Redesigning a minibinder for free methionine-R-sulfoxide reductase

The target is bacterial free methionine-R-sulfoxide reductase: MTERGFELRARAMAELSQIEGYDWCGVYRLEGEDLALDAFVGEPTEHTRIPVGIGVCGTAVAKDSNQVVRDVRELENYLSCSVQTRSEIVVLIKDSEGRTLGQIDIDGHRVGSFDSSDEAFLAELGRVLAERWE

The starting minibinder is: MSERYKRRQIQKVALDFLEARLEYLEARSRGDRRAERRLAENLARRVRYYLRNFTRREKRRVLENYKKRNLPDEFYRLFERYLFR

All structures and binding effects here are computed predictions, so experiments could show something different.

The first mutant, E3R with I10M, behaves in the prediction as an improved binder. Both replacements sit in the binder's first helix. Its Glu3 lies near the similarly charged target Glu20, whereas Arg3 forms a salt bridge with that residue, though it also approaches the positive target Arg110. Binder Met10, like the isoleucine before it, only grazes target Ile19. The charge swap is a tempting explanation, but the two effects cannot be separated here. This mutant becomes the reference, the best design so far, on which new mutants are built and against which they are judged.

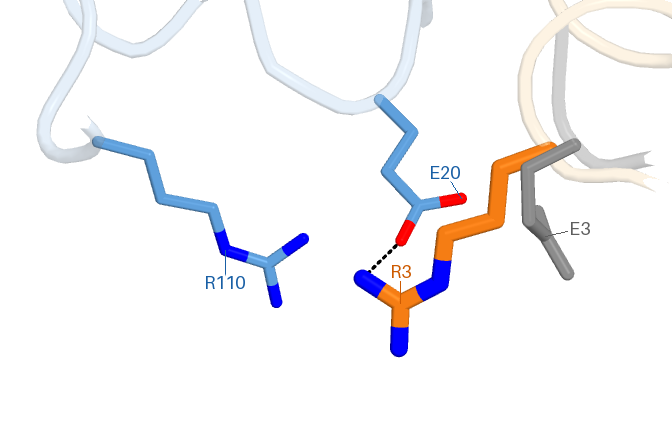
E3R beside target Glu20 and Arg110, with the old side chain in gray, the new one in orange and target residues in blue. Each close-up shows one of several predicted models, with close polar atoms joined by dashes; the text follows the consensus of the predictions, so the two can differ.

Relative to the reference, Q11R with L22E is predicted to bind far worse. In the first helix, binder Gln11 hydrogen-bonds to target Tyr22 and Asp118 and rests on Phe121, while binder Leu22 lies against target Glu3, Leu8 and Arg132. Both replacements put charge into occupied sites, but the mutant cannot be placed reliably on the target, so its contacts are unknown. Neither is kept.

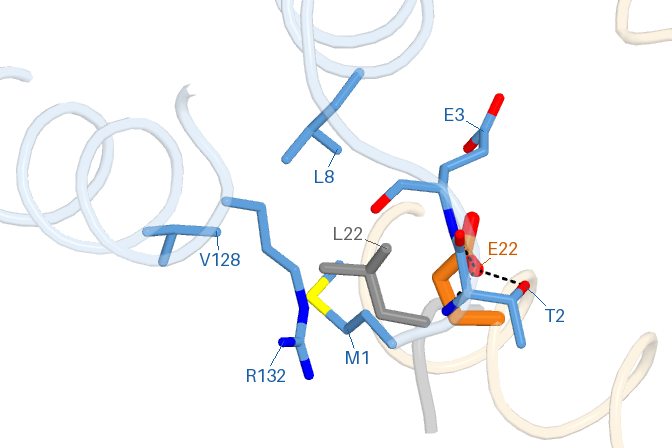
L22E with nearby target residues, including Glu3, Leu8, Val128 and Arg132.

With Q11R and S29A, the modelled complex weakens greatly. Binder Arg11 gives up glutamine's hydrogen bond to target Tyr22, but forms a salt bridge with Asp118, hydrogen-bonds to Ser117 and touches Ile19 and Phe121. Farther along the helix, binder Ser29 only brushes target Met1, and alanine makes no lasting contact. These contacts do not explain so large a loss. The reference stands.

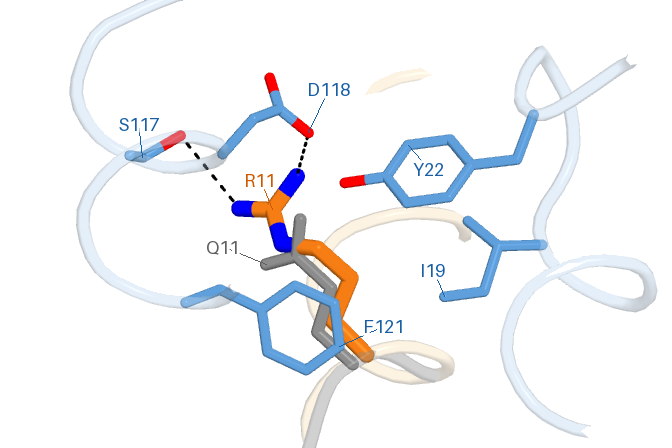
Q11R among target Ile19, Tyr22, Ser117, Asp118 and Phe121.

After Q11R and F17V, the predicted affinity for the target is higher. Binder Arg11 again pairs with target Asp118 and lies on Phe121. In the same helix, the bulky Phe17 hardly meets target Glu15, while the smaller valine settles against it. Binder Met10 also gains contact with target Gln18, and binder Leu15 with target Phe121. Since Q11R also appears in the two preceding losses, valine may be what makes the difference, perhaps by letting the helix sit more snugly. Both replacements join the reference.

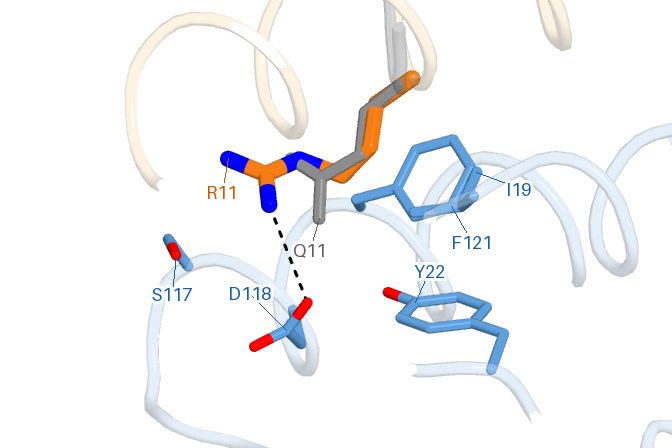
Q11R and the target patch around Tyr22, Asp118 and Phe121.

The computed binding call for L22E with K68G is a large loss. Binder Glu22 keeps leucine's contacts with target Leu8 and Arg132 and adds a salt bridge to the latter, but sits near the negative target Glu3. Binder position 68 has no steady contact before or after, although glycine could loosen the third helix, and neighbouring Arg69 loses its salt bridge to target Glu15. The mutant is set aside.

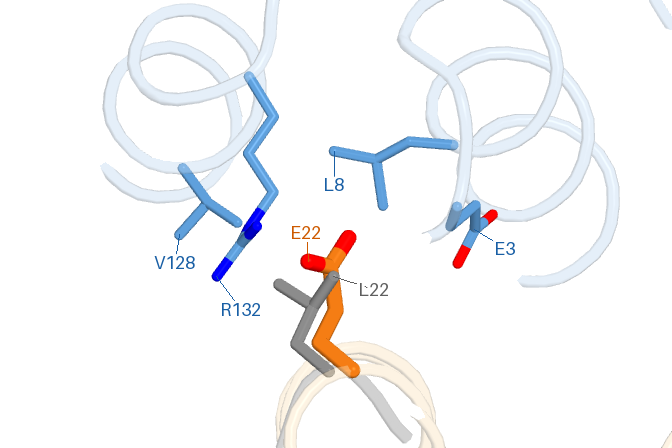
L22E beside target Glu3, Leu8, Val128 and Arg132.

Let's talk about L18S with Y76K. The pair badly hurts predicted binding and is not kept. Binder Leu18, in the first helix, lies across target Arg11, Ala12 and Glu15, and binder Tyr76, in the fourth, leans on that same arginine. No dependable bound structure emerges. Serine plausibly removes too much nonpolar surface, and lysine could bring a positive charge close to target Arg11.

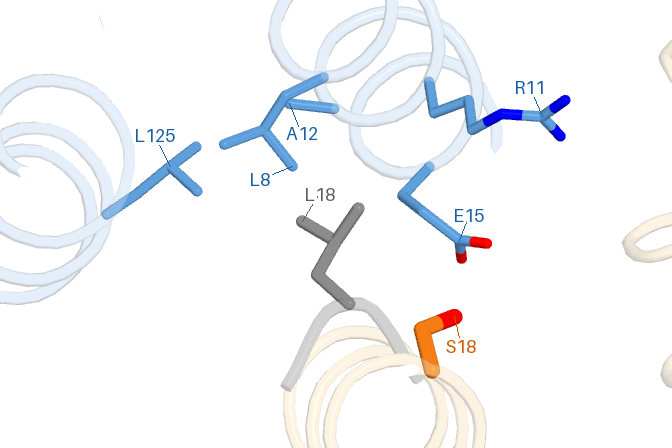
L18S laid onto the earlier design's pose, near target Leu8, Arg11, Ala12, Glu15 and Leu125.

The mutant carrying L22E and Y82V behaves as a severely compromised binder in the prediction. This time binder Glu22 forms salt bridges with target Arg4 and Arg132, while position 82, in the binder's fourth helix, makes no lasting contact either way. The reference is unchanged. Every mutant containing L22E fares badly, suggesting that salt bridges do not repay the cost of placing a charge against the nonpolar target Leu8.

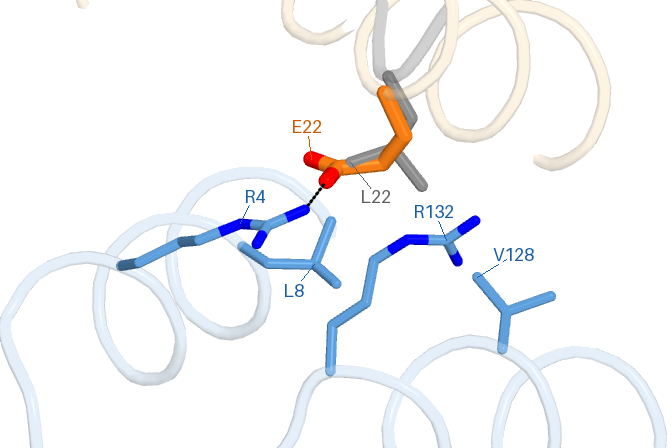
L22E with target Arg4, Leu8, Val128 and Arg132.

Compared with the reference, V17I with L71Q is expected to bind much worse. Binder Ile17 touches target Glu15 as valine does. The larger change is in the binder's loop, where Leu71 covers target Ala10 and Arg11 and makes a backbone hydrogen bond with the latter. Glutamine only skims that arginine. The loop may have lost a nonpolar anchor, though the extra bulk at position 17 could contribute. Both replacements are dropped.

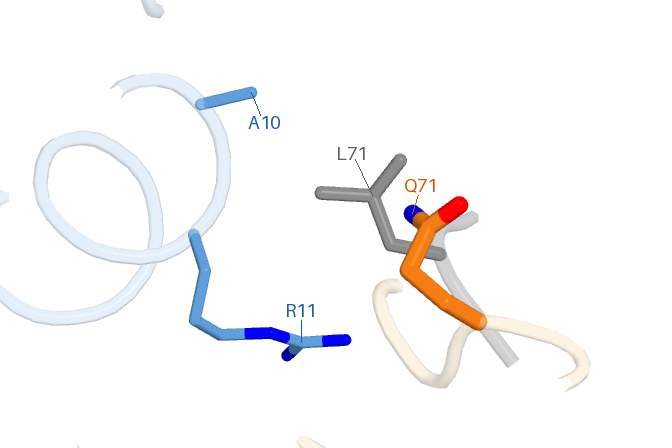
L71Q next to target Ala10 and Arg11.

Owing to M10S and A14K, the predicted complex weakens sharply, and the reference stays. In the first helix, binder Met10 rests on target Gln18, and binder Ala14 lightly touches target Glu15 and Phe121. The mutant has no trustworthy placement, but serine probably lacks methionine's reach, and lysine may be too long for the space alanine occupies.

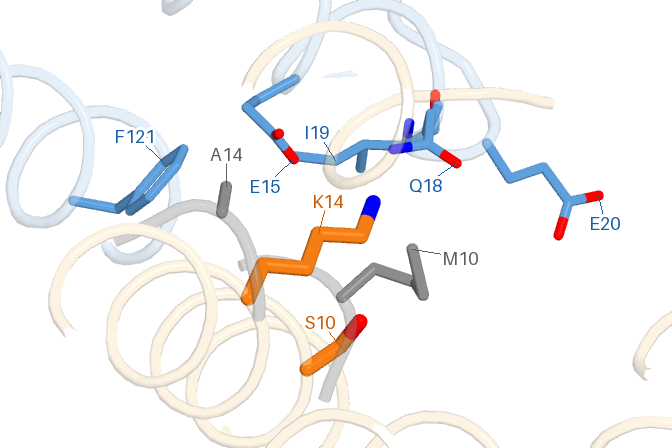
A14K and M10S laid onto the earlier design's pose, near target Glu15, Gln18, Ile19 and Phe121.

After R7M and R21N, the computed affinity is far lower. Binder Arg7 forms a salt bridge with target Asp118, hydrogen-bonds to the backbone of Glu20 and Ser113, and lies on Ile19. Methionine preserves only the Ile19 contact. Binder Arg21 pairs with target Glu3 and lies along target Arg11, which the shorter asparagine scarcely reaches. The first helix thus loses polar attachments at separate sites, a likely cause of the drop. The reference keeps both arginines.

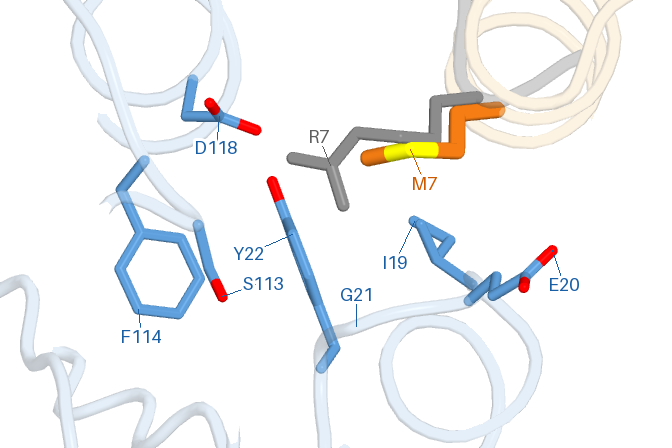
R7M among target residues including Ile19, Glu20, Ser113 and Asp118.

For R11Q with Y66Q, the predicted binding call is a loss. Binder Gln11 recovers its hydrogen bonds to target Tyr22 and Asp118 in place of the salt bridge. In the binder's third helix, Tyr66 both presses against and hydrogen-bonds to target Glu15 and Gln18, whereas glutamine retains only the bond to Glu15. Binder Leu71 also lets go of target Ala10 and Arg11, so the aromatic ring may help seat the nearby loop. The mutant is not carried forward.

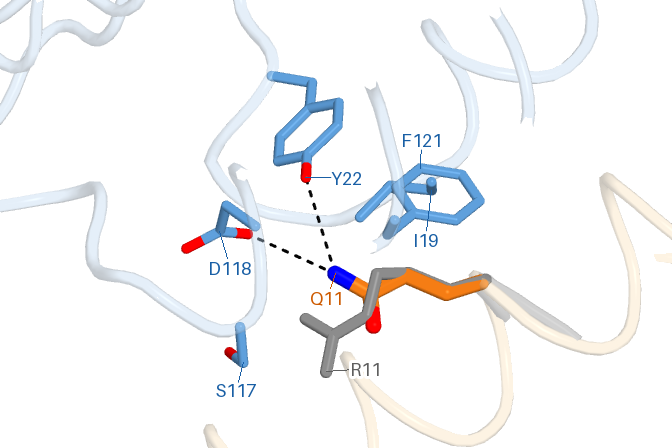
R11Q beside target Ile19, Tyr22, Ser117, Asp118 and Phe121.

Consider R21L with R69Y. The pair greatly hurts modelled binding. Binder Leu21 touches target Leu8 and Arg11 but cannot reproduce arginine's salt bridge to target Glu3. In the binder's loop, Tyr69 keeps the contact with target Ala14 and forfeits the salt bridge to Glu15. Added nonpolar contact apparently fails to make up for the missing charge pairs, and the reference holds.

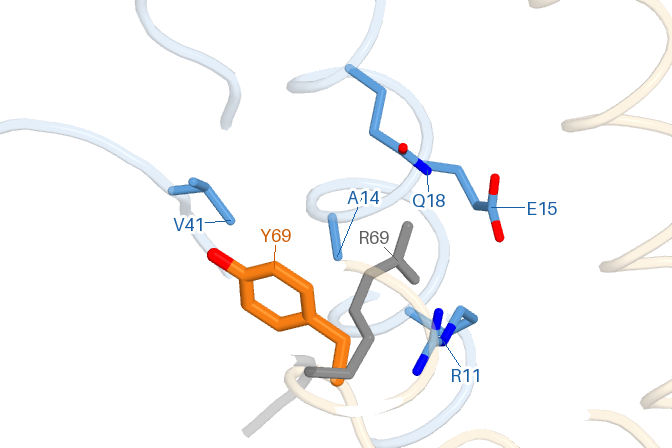
R69Y with target Arg11, Ala14, Glu15, Gln18 and Val41.

The L18W and R21N mutant is modelled as a much poorer binder and is discarded. It finds no convincing position on the target, so any explanation is tentative. Tryptophan may be too large for the site that binder Leu18 fills against target Arg11, Ala12 and Glu15, and asparagine lacks the charge with which binder Arg21 engages target Glu3.

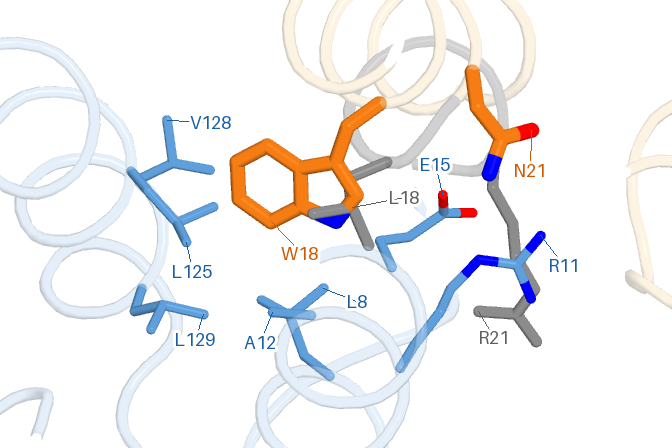
L18W and R21N near target residues including Leu8, Arg11, Ala12, Glu15 and Leu125.

Relative to the reference, R11Y with L18A is predicted to bind far more weakly, again without a reliable bound structure. Tyrosine cannot supply the salt bridge from binder Arg11 to target Asp118, and alanine removes most of binder Leu18's side chain. Neither is retained. Serine, tryptophan and alanine at position 18 all accompany large losses, hinting that leucine's size suits the site, although none is tested alone.

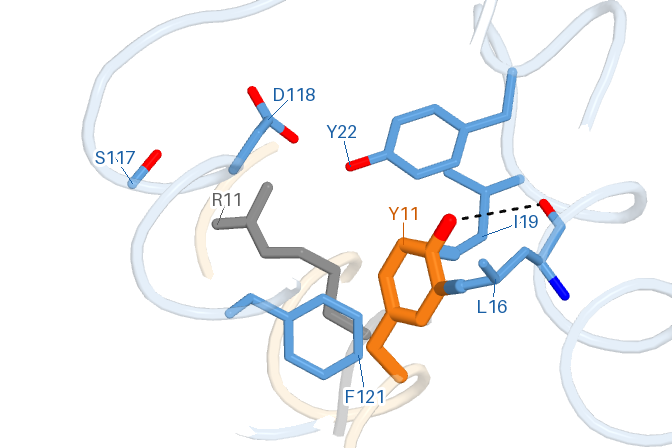
R11Y among target Leu16, Ile19, Tyr22, Ser117, Asp118 and Phe121.

With A14H and L25N, the computed complex becomes much weaker, and its geometry is uncertain. Histidine, like lysine earlier, may crowd the gap between binder Ala14 and target Glu15 and Phe121. Farther along the first helix, asparagine could also disturb the contact that Leu25 makes with target Glu3. The reference remains as it is.

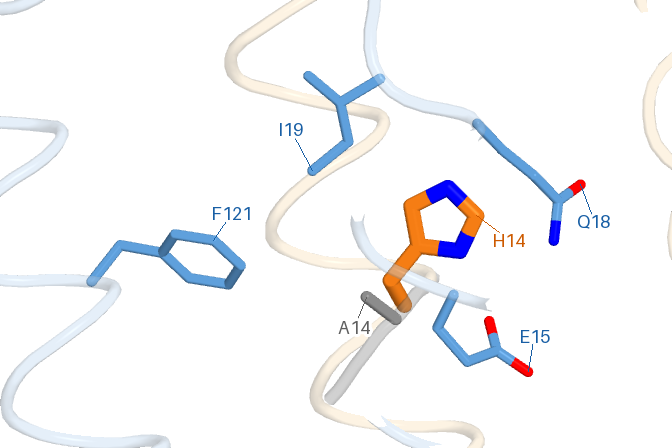
A14H facing target Glu15, Gln18, Ile19 and Phe121.

After Y66L and R69L, the expected affinity is much lower. Binder Leu66 loses tyrosine's hydrogen bonds to target Glu15 and Gln18 and only grazes the latter. Binder Leu69 touches target Ala14 and Glu15 and makes a backbone hydrogen bond with target Arg11, but the salt bridge is gone. This polar patch seems to need partners that leucine side chains cannot provide, and both replacements are left behind.

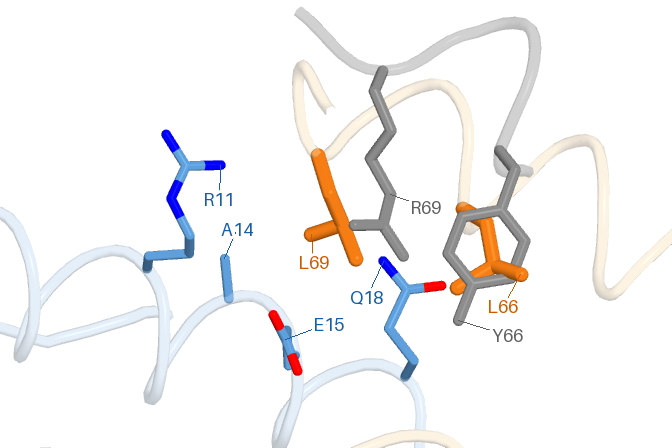
R69L and Y66L near target Arg11, Ala14, Glu15 and Gln18, with the old binder laid onto the new pose.

The modelled binding call for L25I with R69E is a large loss. Binder Ile25 keeps leucine's contact with target Glu3. Binder Glu69 makes a backbone hydrogen bond with target Arg11 but loses arginine's hold on target Ala14 and Glu15. The reference is retained. Tyrosine, leucine and glutamate at position 69 all remove the same salt bridge, making it a plausible common cause.

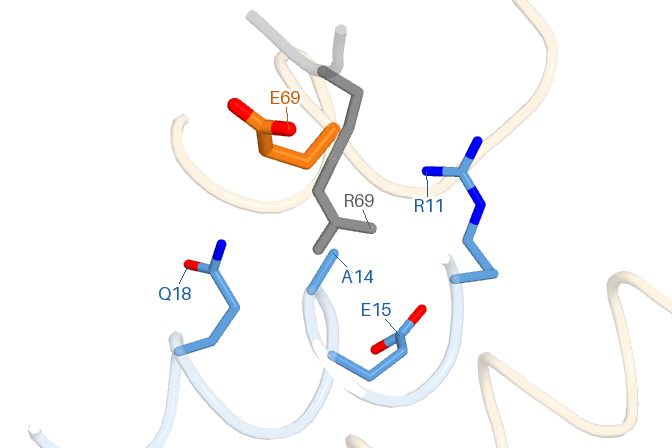
R69E beside target Arg11, Ala14, Glu15 and Gln18.

Let's look at R3E with R11Q. The pair leaves predicted binding about the same. Binder Glu3 forms a salt bridge with target Arg110 in place of arginine's bridge to target Glu20. Binder Gln11 hydrogen-bonds to target Tyr22 and Asp118 and stays on Phe121. The reference is not displaced, but this mutant differs from the start only by I10M and F17V, suggesting that those replacements together can deliver most of the improvement. It also points to Y66Q as the likelier cause of the earlier loss involving R11Q.

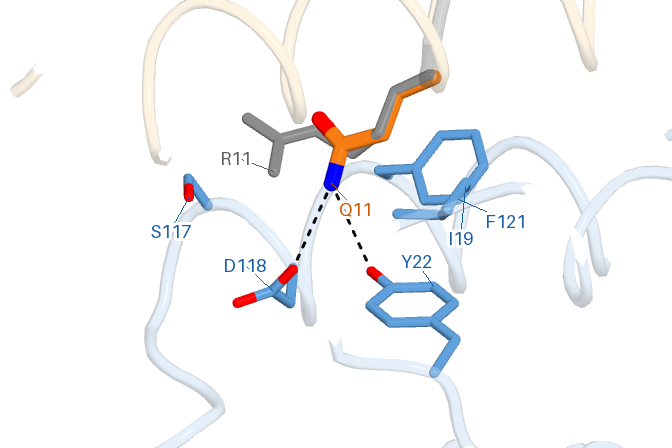
R11Q with surrounding target residues, including Tyr22, Asp118 and Phe121.

The best design overall carries E3R, I10M, Q11R and F17V, and is predicted to bind far better than the start: MSRRYKRRQMRKVALDVLEARLEYLEARSRGDRRAERRLAENLARRVRYYLRNFTRREKRRVLENYKKRNLPDEFYRLFERYLFR

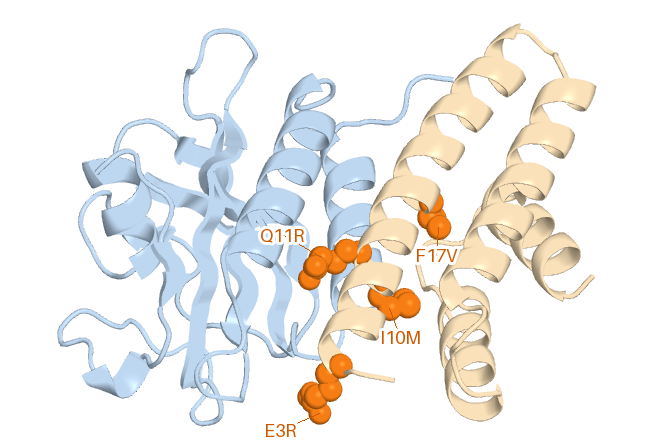
The whole final complex, with the target in pale blue, the binder in pale orange and side chains that differ from the start as orange spheres.

Against this target, the predictions favor a first helix that combines well-fitted nonpolar side chains with long charged ones. Because replacements come in pairs, the preference at each position is an inference. Binder Leu15 lies on target Phe121, Glu124 and Leu125, binder Leu18 on target Arg11, Ala12 and Glu15, and binder Leu22 on target Leu8 and Arg132. Around them, the favored binder has a small Ala14, a compact Val17 and a Met10 that reaches target Gln18. Its Arg7 and Arg21 pair with target Asp118 and Glu3, respectively. Binder positions 3 and 11 offer some freedom, with two arginines doing about as well as glutamate and glutamine.

Beyond that helix, the predictions favor a hydrogen-bonding aromatic, binder Tyr66, against target Glu15 and Gln18, a positive binder Arg69 beside target Glu15, and a nonpolar binder Leu71 over target Ala10 and Arg11. The binder changes they disfavor are adding bulk at position 14, making position 18 much smaller or larger, putting glutamate at 22 or glutamine at 71, and giving up the polar interactions of Arg7, Arg21, Tyr66 and Arg69.